# Designing a nanobody against V-type ATP synthase subunit D

Our target was subunit D of a bacterial V-type ATP synthase.

Target sequence: MILRINPNRMELLKLRKRLALARRGHKLLEDKLEEMMRRFLVLLKDIDKAKIDFTERTRSIVTDLLYCRITSSRRDFEETISKVESHMKLNISTIRIMNVKVPEFEIQELKIDKHYSFFKTSAQLDFVVANAPELIRSLLKLAQLLKTLNILSYEIERTRRRVNALEYILIPSIEETIRYITQKLSEFERGNLVRLMRVKEIVRSH

Starting nanobody, numbered sequentially along the chain: QVQLQESGGGLVQPGGSLRLSCAASGTISGFNILGWYRQAPGKERELVASIDSEGLQAYAESVEGRFTISRDNVKNTLYLQMNSLKPEDTAMYYCRDFDSGSWGQGTQVTVSS

Folding the sequences together gives this model.
């Protein structure tokens, strides 16, 4: 690829400055890419931990629900569950990780109302309702981490494309054009020397 | 995400001219490189022109002096003015946003002998 630039010394100086900036930008983007990859790996470990925590809480609550189902009629169980009400207020804001905006979930209010308290034999159901908030928190934590992973993956690929564009397109084009202009200026100066030598020959012969 | 749509292709006689347009939906980064690629039947895509955020233009040797790339940051549009078209320029032409990695669907340019 050849840049469309007039071959003169002013443009050559501008190109050399631009090459230095492009090389510096390339190095900065490479360093940013390496740091994002490191954070990506940490995030994967955090996701694994959150997945395990959510899975264990789900298993515990499902086990307790199974006991409630076994110890009551289907109609009584379904009627009791239908009387549980929940209220949640969720605030979604953004934070920056390496200048990348990712979501942060904040639960401002989480309430679970037990309208079934009239039932004497609901010990396991009381335990399920008491642990439901932490299950919800663990789900939202996992969701937040997964969204962050998707966003960071996109920014990693975007940064890699920028590195590749500098490395394989812009920097080589500037380098090739500098060589071209340098050659053209050298040819022009040699032409001037030939003309000066011919003038000197004419003057001396006369 | 950036979505790209090419237009302006068509059938033209050798020596003719066409102007391709690429409309982008979404925000193009200020440090972005935009480019036009072409793919002839049975050949790989090749980069024919590129332009950076400061307007620095680069061209493949096969199109130097005949093609002019430009961008309108207000309209969010990339252009390729193709002059003195040759049968060898017959190809599907694609625009690309290097930052997002997005490609357009392409516009066919056919130069009939």
């Amino acid at each position: 690829m050849i840049l469309r630039i007039n071959p003169n010394r002013m443009e050559l100086l501008k190109l050399r400055k631009r090459l230095a900036l492009a090389r510096r930008g390339h190095k900065l983007l490479e360093d940013k890419l390496e740091e994002m990859m490191r954070r990506f790996l940490v995030l994967l470990k955090d996701i694994d931990k959150a997945k395990i925590d959510f899975t264990e809480r789900t298993r515990s609550i499902v086990t307790d629900l199974l006991y409630c189902r076994i110890t009551s009629s289907r109609r009584d169980f379904e009627e009791t569950i239908s009387k549980v009400e929940s209220h949640m207020k969720l605030n979604i804001s953004t934070i920056r990780i390496m200048n990348v905006k990712v979501p942060e979930f904040e639960i401002q209010e989480l309430k679970i109302d037990k309208h079934y308290s009239f039932f004497k034999t609901s010990a396991q159901l009381d335990f399920v309702v008491a642990n439901a908030p932490e299950l919800i928190r663990s789900l939202l934590k996992l969701a937040q981490l997964l969204k962050t992973l998707n966003i960071l993956s996109y920014e990693i690929e975007r940064t890699r494309r920028r590195v590749n564009a500098l490395e394989y397109i812009l920097i080589p084009s500037i380098e090739e054009t500098i060589r071209y202009i340098t050659q053209k200026l050298s040819e022009f100066e040699r032409g001037n020397l030939v003309r000066l030598m011919r003038v000197k020959e004419i003057v001396r012969s006369h | 995400q950036v979505q790209l749509q090419e237009s302006g292709g068509g059938l033209v006689q050798p020596g003719g001219s066409l102007r391709l347009s690429c409309a982008a939906s979404g925000t193009i980064s200020g440090f972005n490189i935009l480019g036009w690629y072409r793919q002839a039947p049975g050949k790989e895509r090749e980069l024919v022109a590129s332009i950076d955020s400061e307007g620095l233009q680069a061209y493949a040797e096969s199109v130097e002096g005949r093609f002019t790339i430009s961008r309108d940051n207000v309209k969010n549009t990339l252009y390729l003015q193709m002059n003195s078209l040759k049968p060898e320029d017959t190809a599907m032409y694609y625009c690309r946003d290097f930052d997002s990695g997005s490609w357009g669907q392409g516009t066919q340019v056919t130069v009939s002998s």

Every structure and outcome here was predicted by computer, and none has been checked by experiment.

## Round 1: Q57I

We began in the nanobody's CDR2 with Q57I, and predicted binding weakened relative to the starting design. Q57 had made a backbone-to-backbone hydrogen bond with R4, in the target's N-terminal loop. The variant could not be placed reliably on the target. Isoleucine can make the same backbone bond, so the contacts alone did not explain the loss.

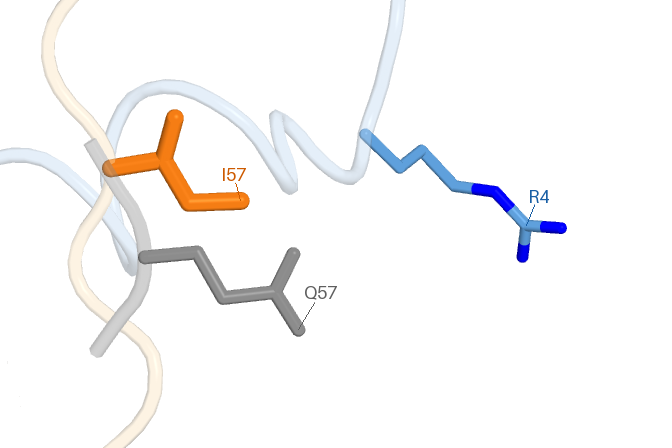
Q57I beside the target's R4, with the old side chain in gray, the new one in orange and target residues in blue. These views use one predicted model apiece and draw its polar contacts as dashes; the description keeps to bonds found in a majority of the models.

## Round 2: S100E

With S100E, in CDR3, predicted engagement with the target held steady. Glutamate kept serine's backbone hydrogen bond to the target's R161 and added a hydrogen bond to its Y154. Elsewhere, the nanobody's A58 settled against target L3, while its S29 lost a hydrogen bond to target R162. Perhaps these changes canceled out. The starting sequence remained our working design.

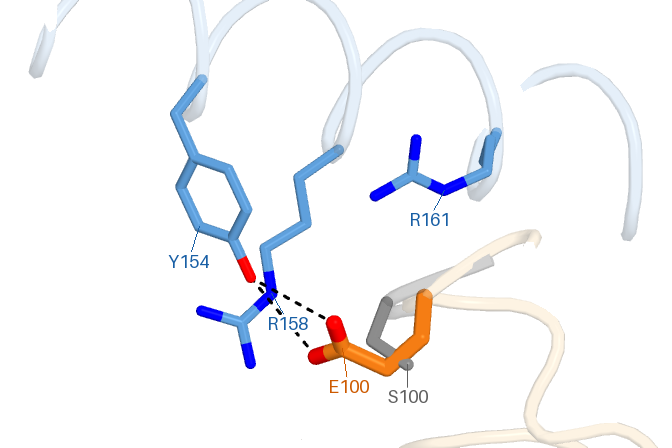
S100E with target residues Y154, R158 and R161.

## Round 3: E54I/Y59N

One would expect the CDR2 variant E54I/Y59N to bind more weakly than the working design. E54 had formed a salt bridge with the target's R18. Y59 had lain against target R4 and hydrogen-bonded to it, while pairing backbones with target I2. Losing the charge or the ring could explain why no dependable pose emerged, but we could not separate them.

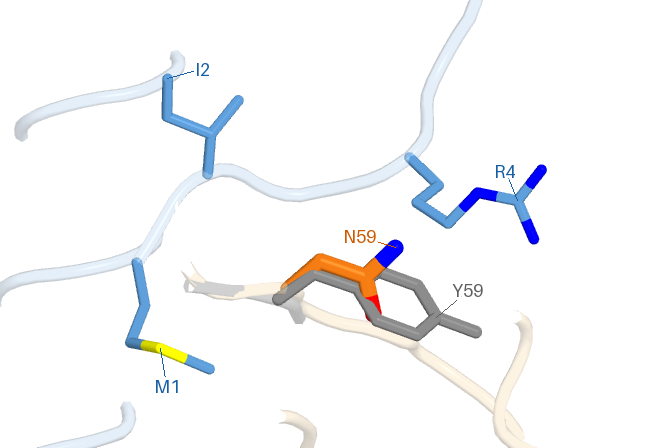
Y59N with target residues M1, I2 and R4.

## Round 4: L56R/R96E

For L56R/R96E, the prediction was weaker binding, with no trustworthy pose. In CDR2, L56 had nestled among the target's L3, I5 and R18, while R96 in CDR3 had only grazed target R161. An arginine at 56 might be repelled by R18, although the charge reversal at 96 could also have been responsible.

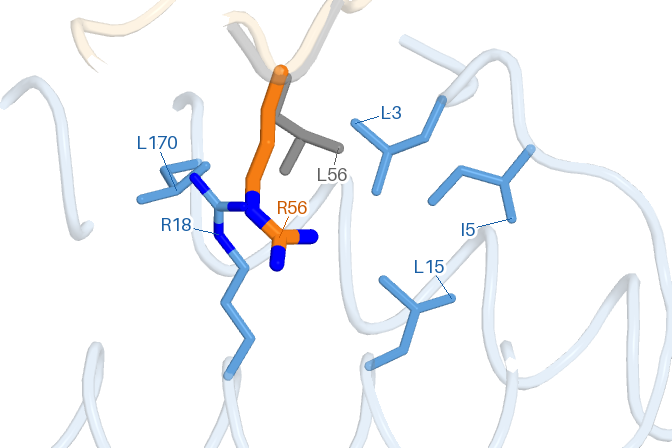
L56R, laid onto the earlier design's pose, with target residues L3, I5, L15, R18 and L170.

## Round 5: L56Y/D99G

Engagement likely faded with L56Y/D99G, whose modelled position was uncertain. In CDR3, D99 had made salt bridges to the target's R158 and R162 and a backbone hydrogen bond to its R161. Glycine removed a charge well suited to that basic patch, and tyrosine may have crowded the space leucine had occupied beside target L3 and I5. Either could have mattered.

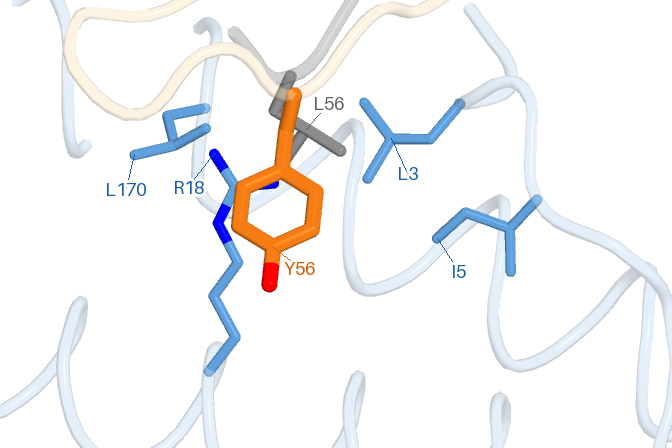
L56Y with target residues L3, I5, R18 and L170.

## Round 6: G101N

We would expect G101N, in CDR3, to bind less tightly than the working design. G101 had only brushed the target's R161, yet the variant found no convincing placement. That faint contact offered little explanation, though the loop may have needed glycine's flexibility or small size.

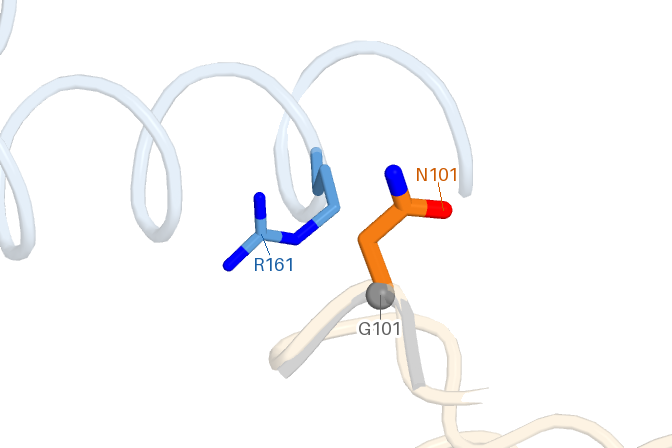
G101N, laid onto the earlier design's pose, with target residue R161.

## Round 7: L56S

L56S left predicted binding about unchanged. Serine gave up leucine's packing against the target's L3, I5 and R18 but hydrogen-bonded to R18, and the nanobody's A58 picked up contact with L3. So position 56 apparently did not require a hydrophobic side chain. We still carried the starting sequence forward.

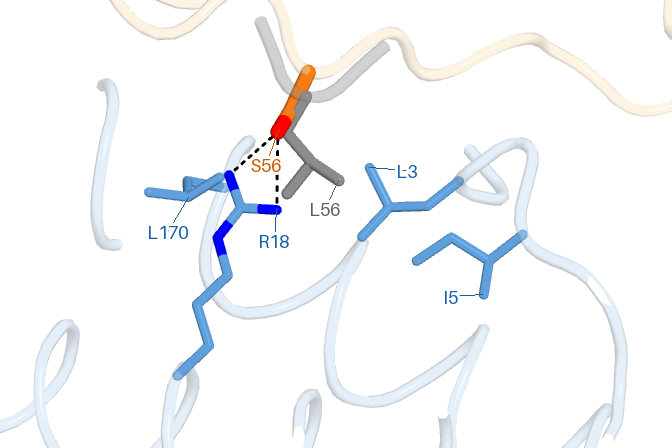
L56S with target residues L3, I5, R18 and L170.

## Round 8: Y59L

With Y59L, the modelled hold on the target loosened, and no reliable pose remained. Here position 59 changed alone. Leucine lacks both the flat ring and the hydroxyl that tyrosine could offer the target's R4, which suggested that this side chain helped secure the N-terminal loop.

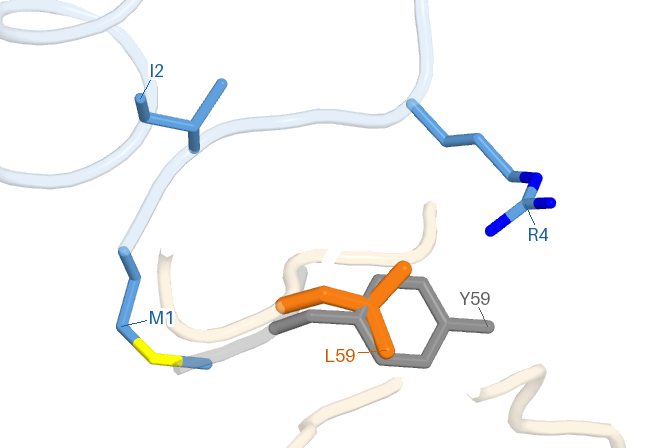
Y59L with target residues M1, I2 and R4.

## Round 9: E54M/Y59S

One would expect weaker binding from E54M/Y59S than from the working design. Methionine could not keep the salt bridge to the target's R18, serine offered little surface to its R4, and the placement was unresolved. Because position 59 changed too, we again learned little about E54 itself.

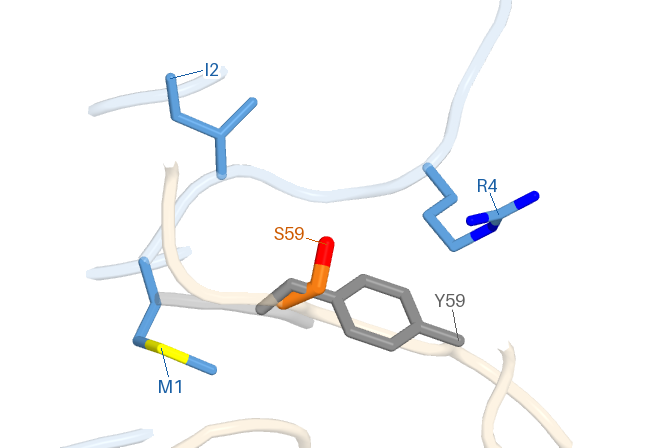
Y59S with target residues M1, I2 and R4.

## Round 10: S100I

For S100I, predicted binding improved, and this variant became the working design. Isoleucine lost the backbone hydrogen bond to the target's R161 and merely skimmed that residue. The gains lay elsewhere: the nanobody's I33 and D52 now met target L170, and its A58 met target L3, although its S29 lost the bond to target R162.

Those last two changes had also accompanied S100E without benefit. The likelier explanation was therefore a subtle repositioning against L170.

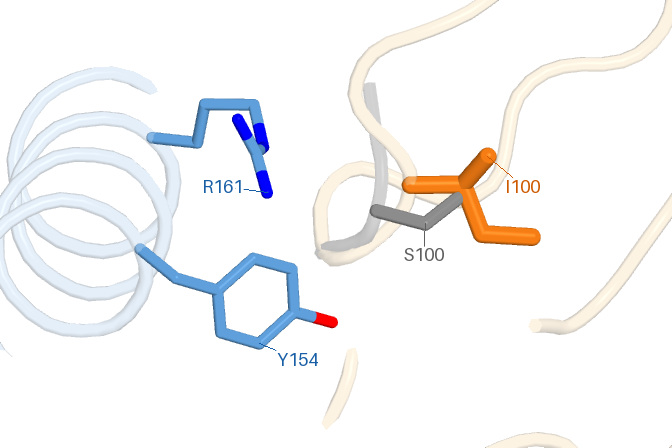
S100I with target residues Y154 and R161.

## Round 11: F31G/I100S

Engagement likely declined with F31G/I100S, relative to the new working design. In CDR1, F31 had lightly touched the target's R162, and glycine made no lasting contact. Serine at 100 regained its backbone bond to target R161, but the nanobody's D52 came away from target L170, and its A58 from target L3. This fitted our reading of the previous round, though F31G may have contributed.

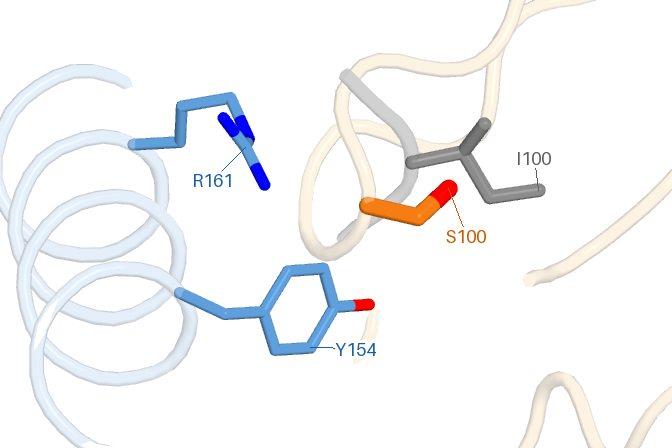
I100S with target residues Y154 and R161.

## Round 12: F31G/Y59L

We would expect F31G/Y59L to bind more weakly than the working design. G31 again had no stable contact. This time L59 stayed against the target's R4 and kept the backbone bond with its I2, but lacked tyrosine's hydrogen bond to R4. The nanobody also lost the salt bridge from its framework E64 to target R4, and the contact from its D52 to target L170. Leucine could evidently sit here, and we could not divide the cost between the mutations.

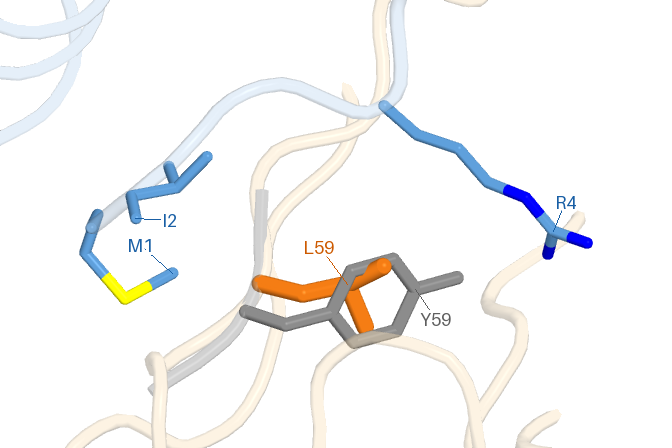
Y59L with target residues M1, I2 and R4.

## Round 13: F98Q

With F98Q, in CDR3, predicted binding weakened sharply, leaving no credible pose. F98 had rested on the target's helical residues A165 and I169 while its backbone hydrogen-bonded to target R161. Polar glutamine was presumably a poor substitute for an aromatic ring on that nonpolar surface.

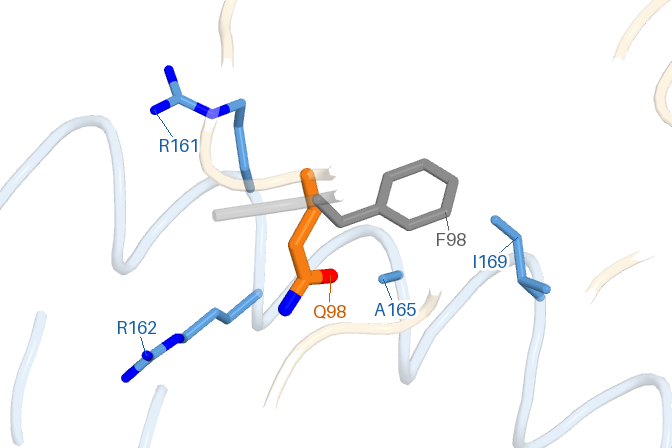
F98Q with target residues R161, R162, A165 and I169.

## Round 14: S50F/F98W

Engagement likely intensified with S50F/F98W, which became the working design. In CDR2, S50 had scarcely reached the target's M1 and I169. Phenylalanine pressed against both, as well as L3, L170 and S173, spanning the target's N-terminal loop and helix. W98 preserved the contacts of F98, while the nanobody's Y59 lost its backbone bond to target I2. Filling the hydrophobic space at 50 was a plausible reason for the gain, but neither mutation was tested alone.

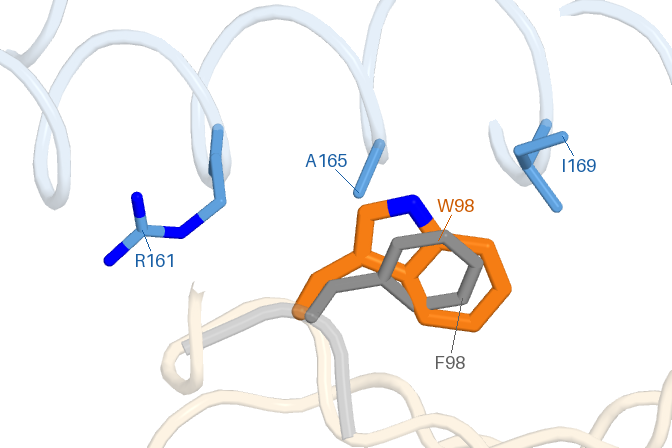
F98W with target residues R161, A165 and I169.

## Round 15: I33F/D52E

One would expect I33F/D52E to bind more tightly than the working design, and we kept both mutations. In CDR1, F33 retained isoleucine's contacts with the target's A165 and L170 and extended to its I169. In CDR2, the longer E52 maintained aspartate's salt bridge to target R18 and its contact with L170. The nanobody's S29 also gained a hydrogen bond to target R158. Broader coverage of the helix may have helped, though the credit belonged to the pair.

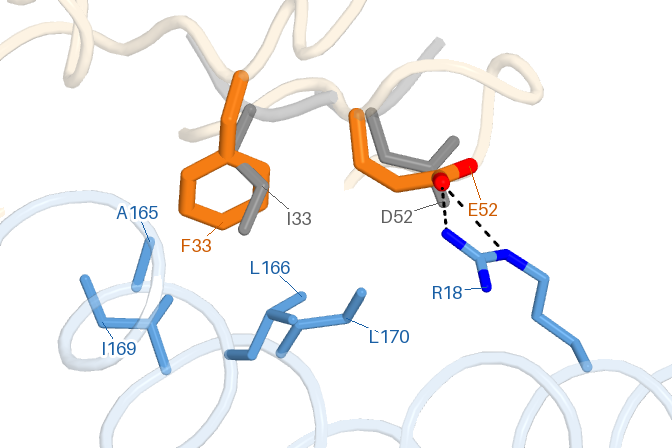
I33F/D52E with target residues R18, A165, L166, I169 and L170.

## The final design and what the target wants

The best design overall carried I33F/S50F/D52E/F98W/S100I. It had a confidently modelled interface and was predicted to bind far better than the starting nanobody.

Final sequence: QVQLQESGGGLVQPGGSLRLSCAASGTISGFNFLGWYRQAPGKERELVAFIESEGLQAYAESVEGRFTISRDNVKNTLYLQMNSLKPEDTAMYYCRDWDIGSWGQGTQVTVSS

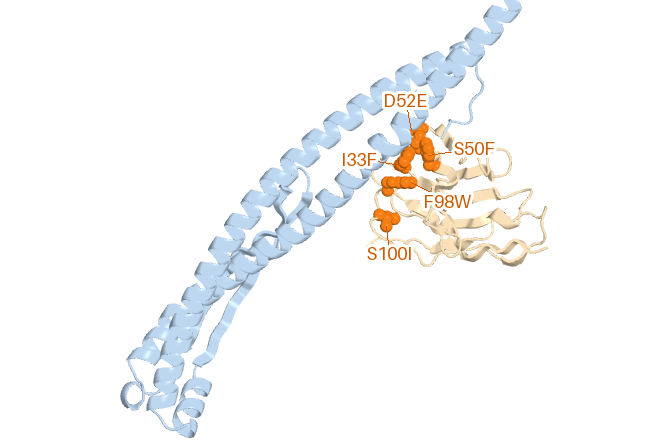
The final complex, with the target in pale blue, the nanobody in pale orange and side chains that differ from the start as orange spheres.

So what did the predictions favor? At the center, they favored aromatic side chains at nanobody positions 33, 50 and 98, covering the target's A165, I169 and L170, with F50 also reaching its M1 and L3. The nanobody's F31 lay alongside, against target R162, A165 and L166.

Around that core, the favored design met the target's arginines with acidic nanobody residues: E52 for R18, E64 for R4, and D99 for R158 and R162. The nanobody's Q57 and Y59 held the target loop at R4. At nanobody position 100, isoleucine did better than serine or glutamate, apparently indirectly, while position 56 accepted leucine or serine.

Above all, the predictions argued against trading the aromatic at 98 for polar glutamine. They also disfavored Q57I, G101N and the replacements tried for Y59. Removing the nanobody's F31, E54 or D99, reversing the charge at 96, or putting arginine or tyrosine at 56 looked risky too, although those changes were only ever seen in combination with others.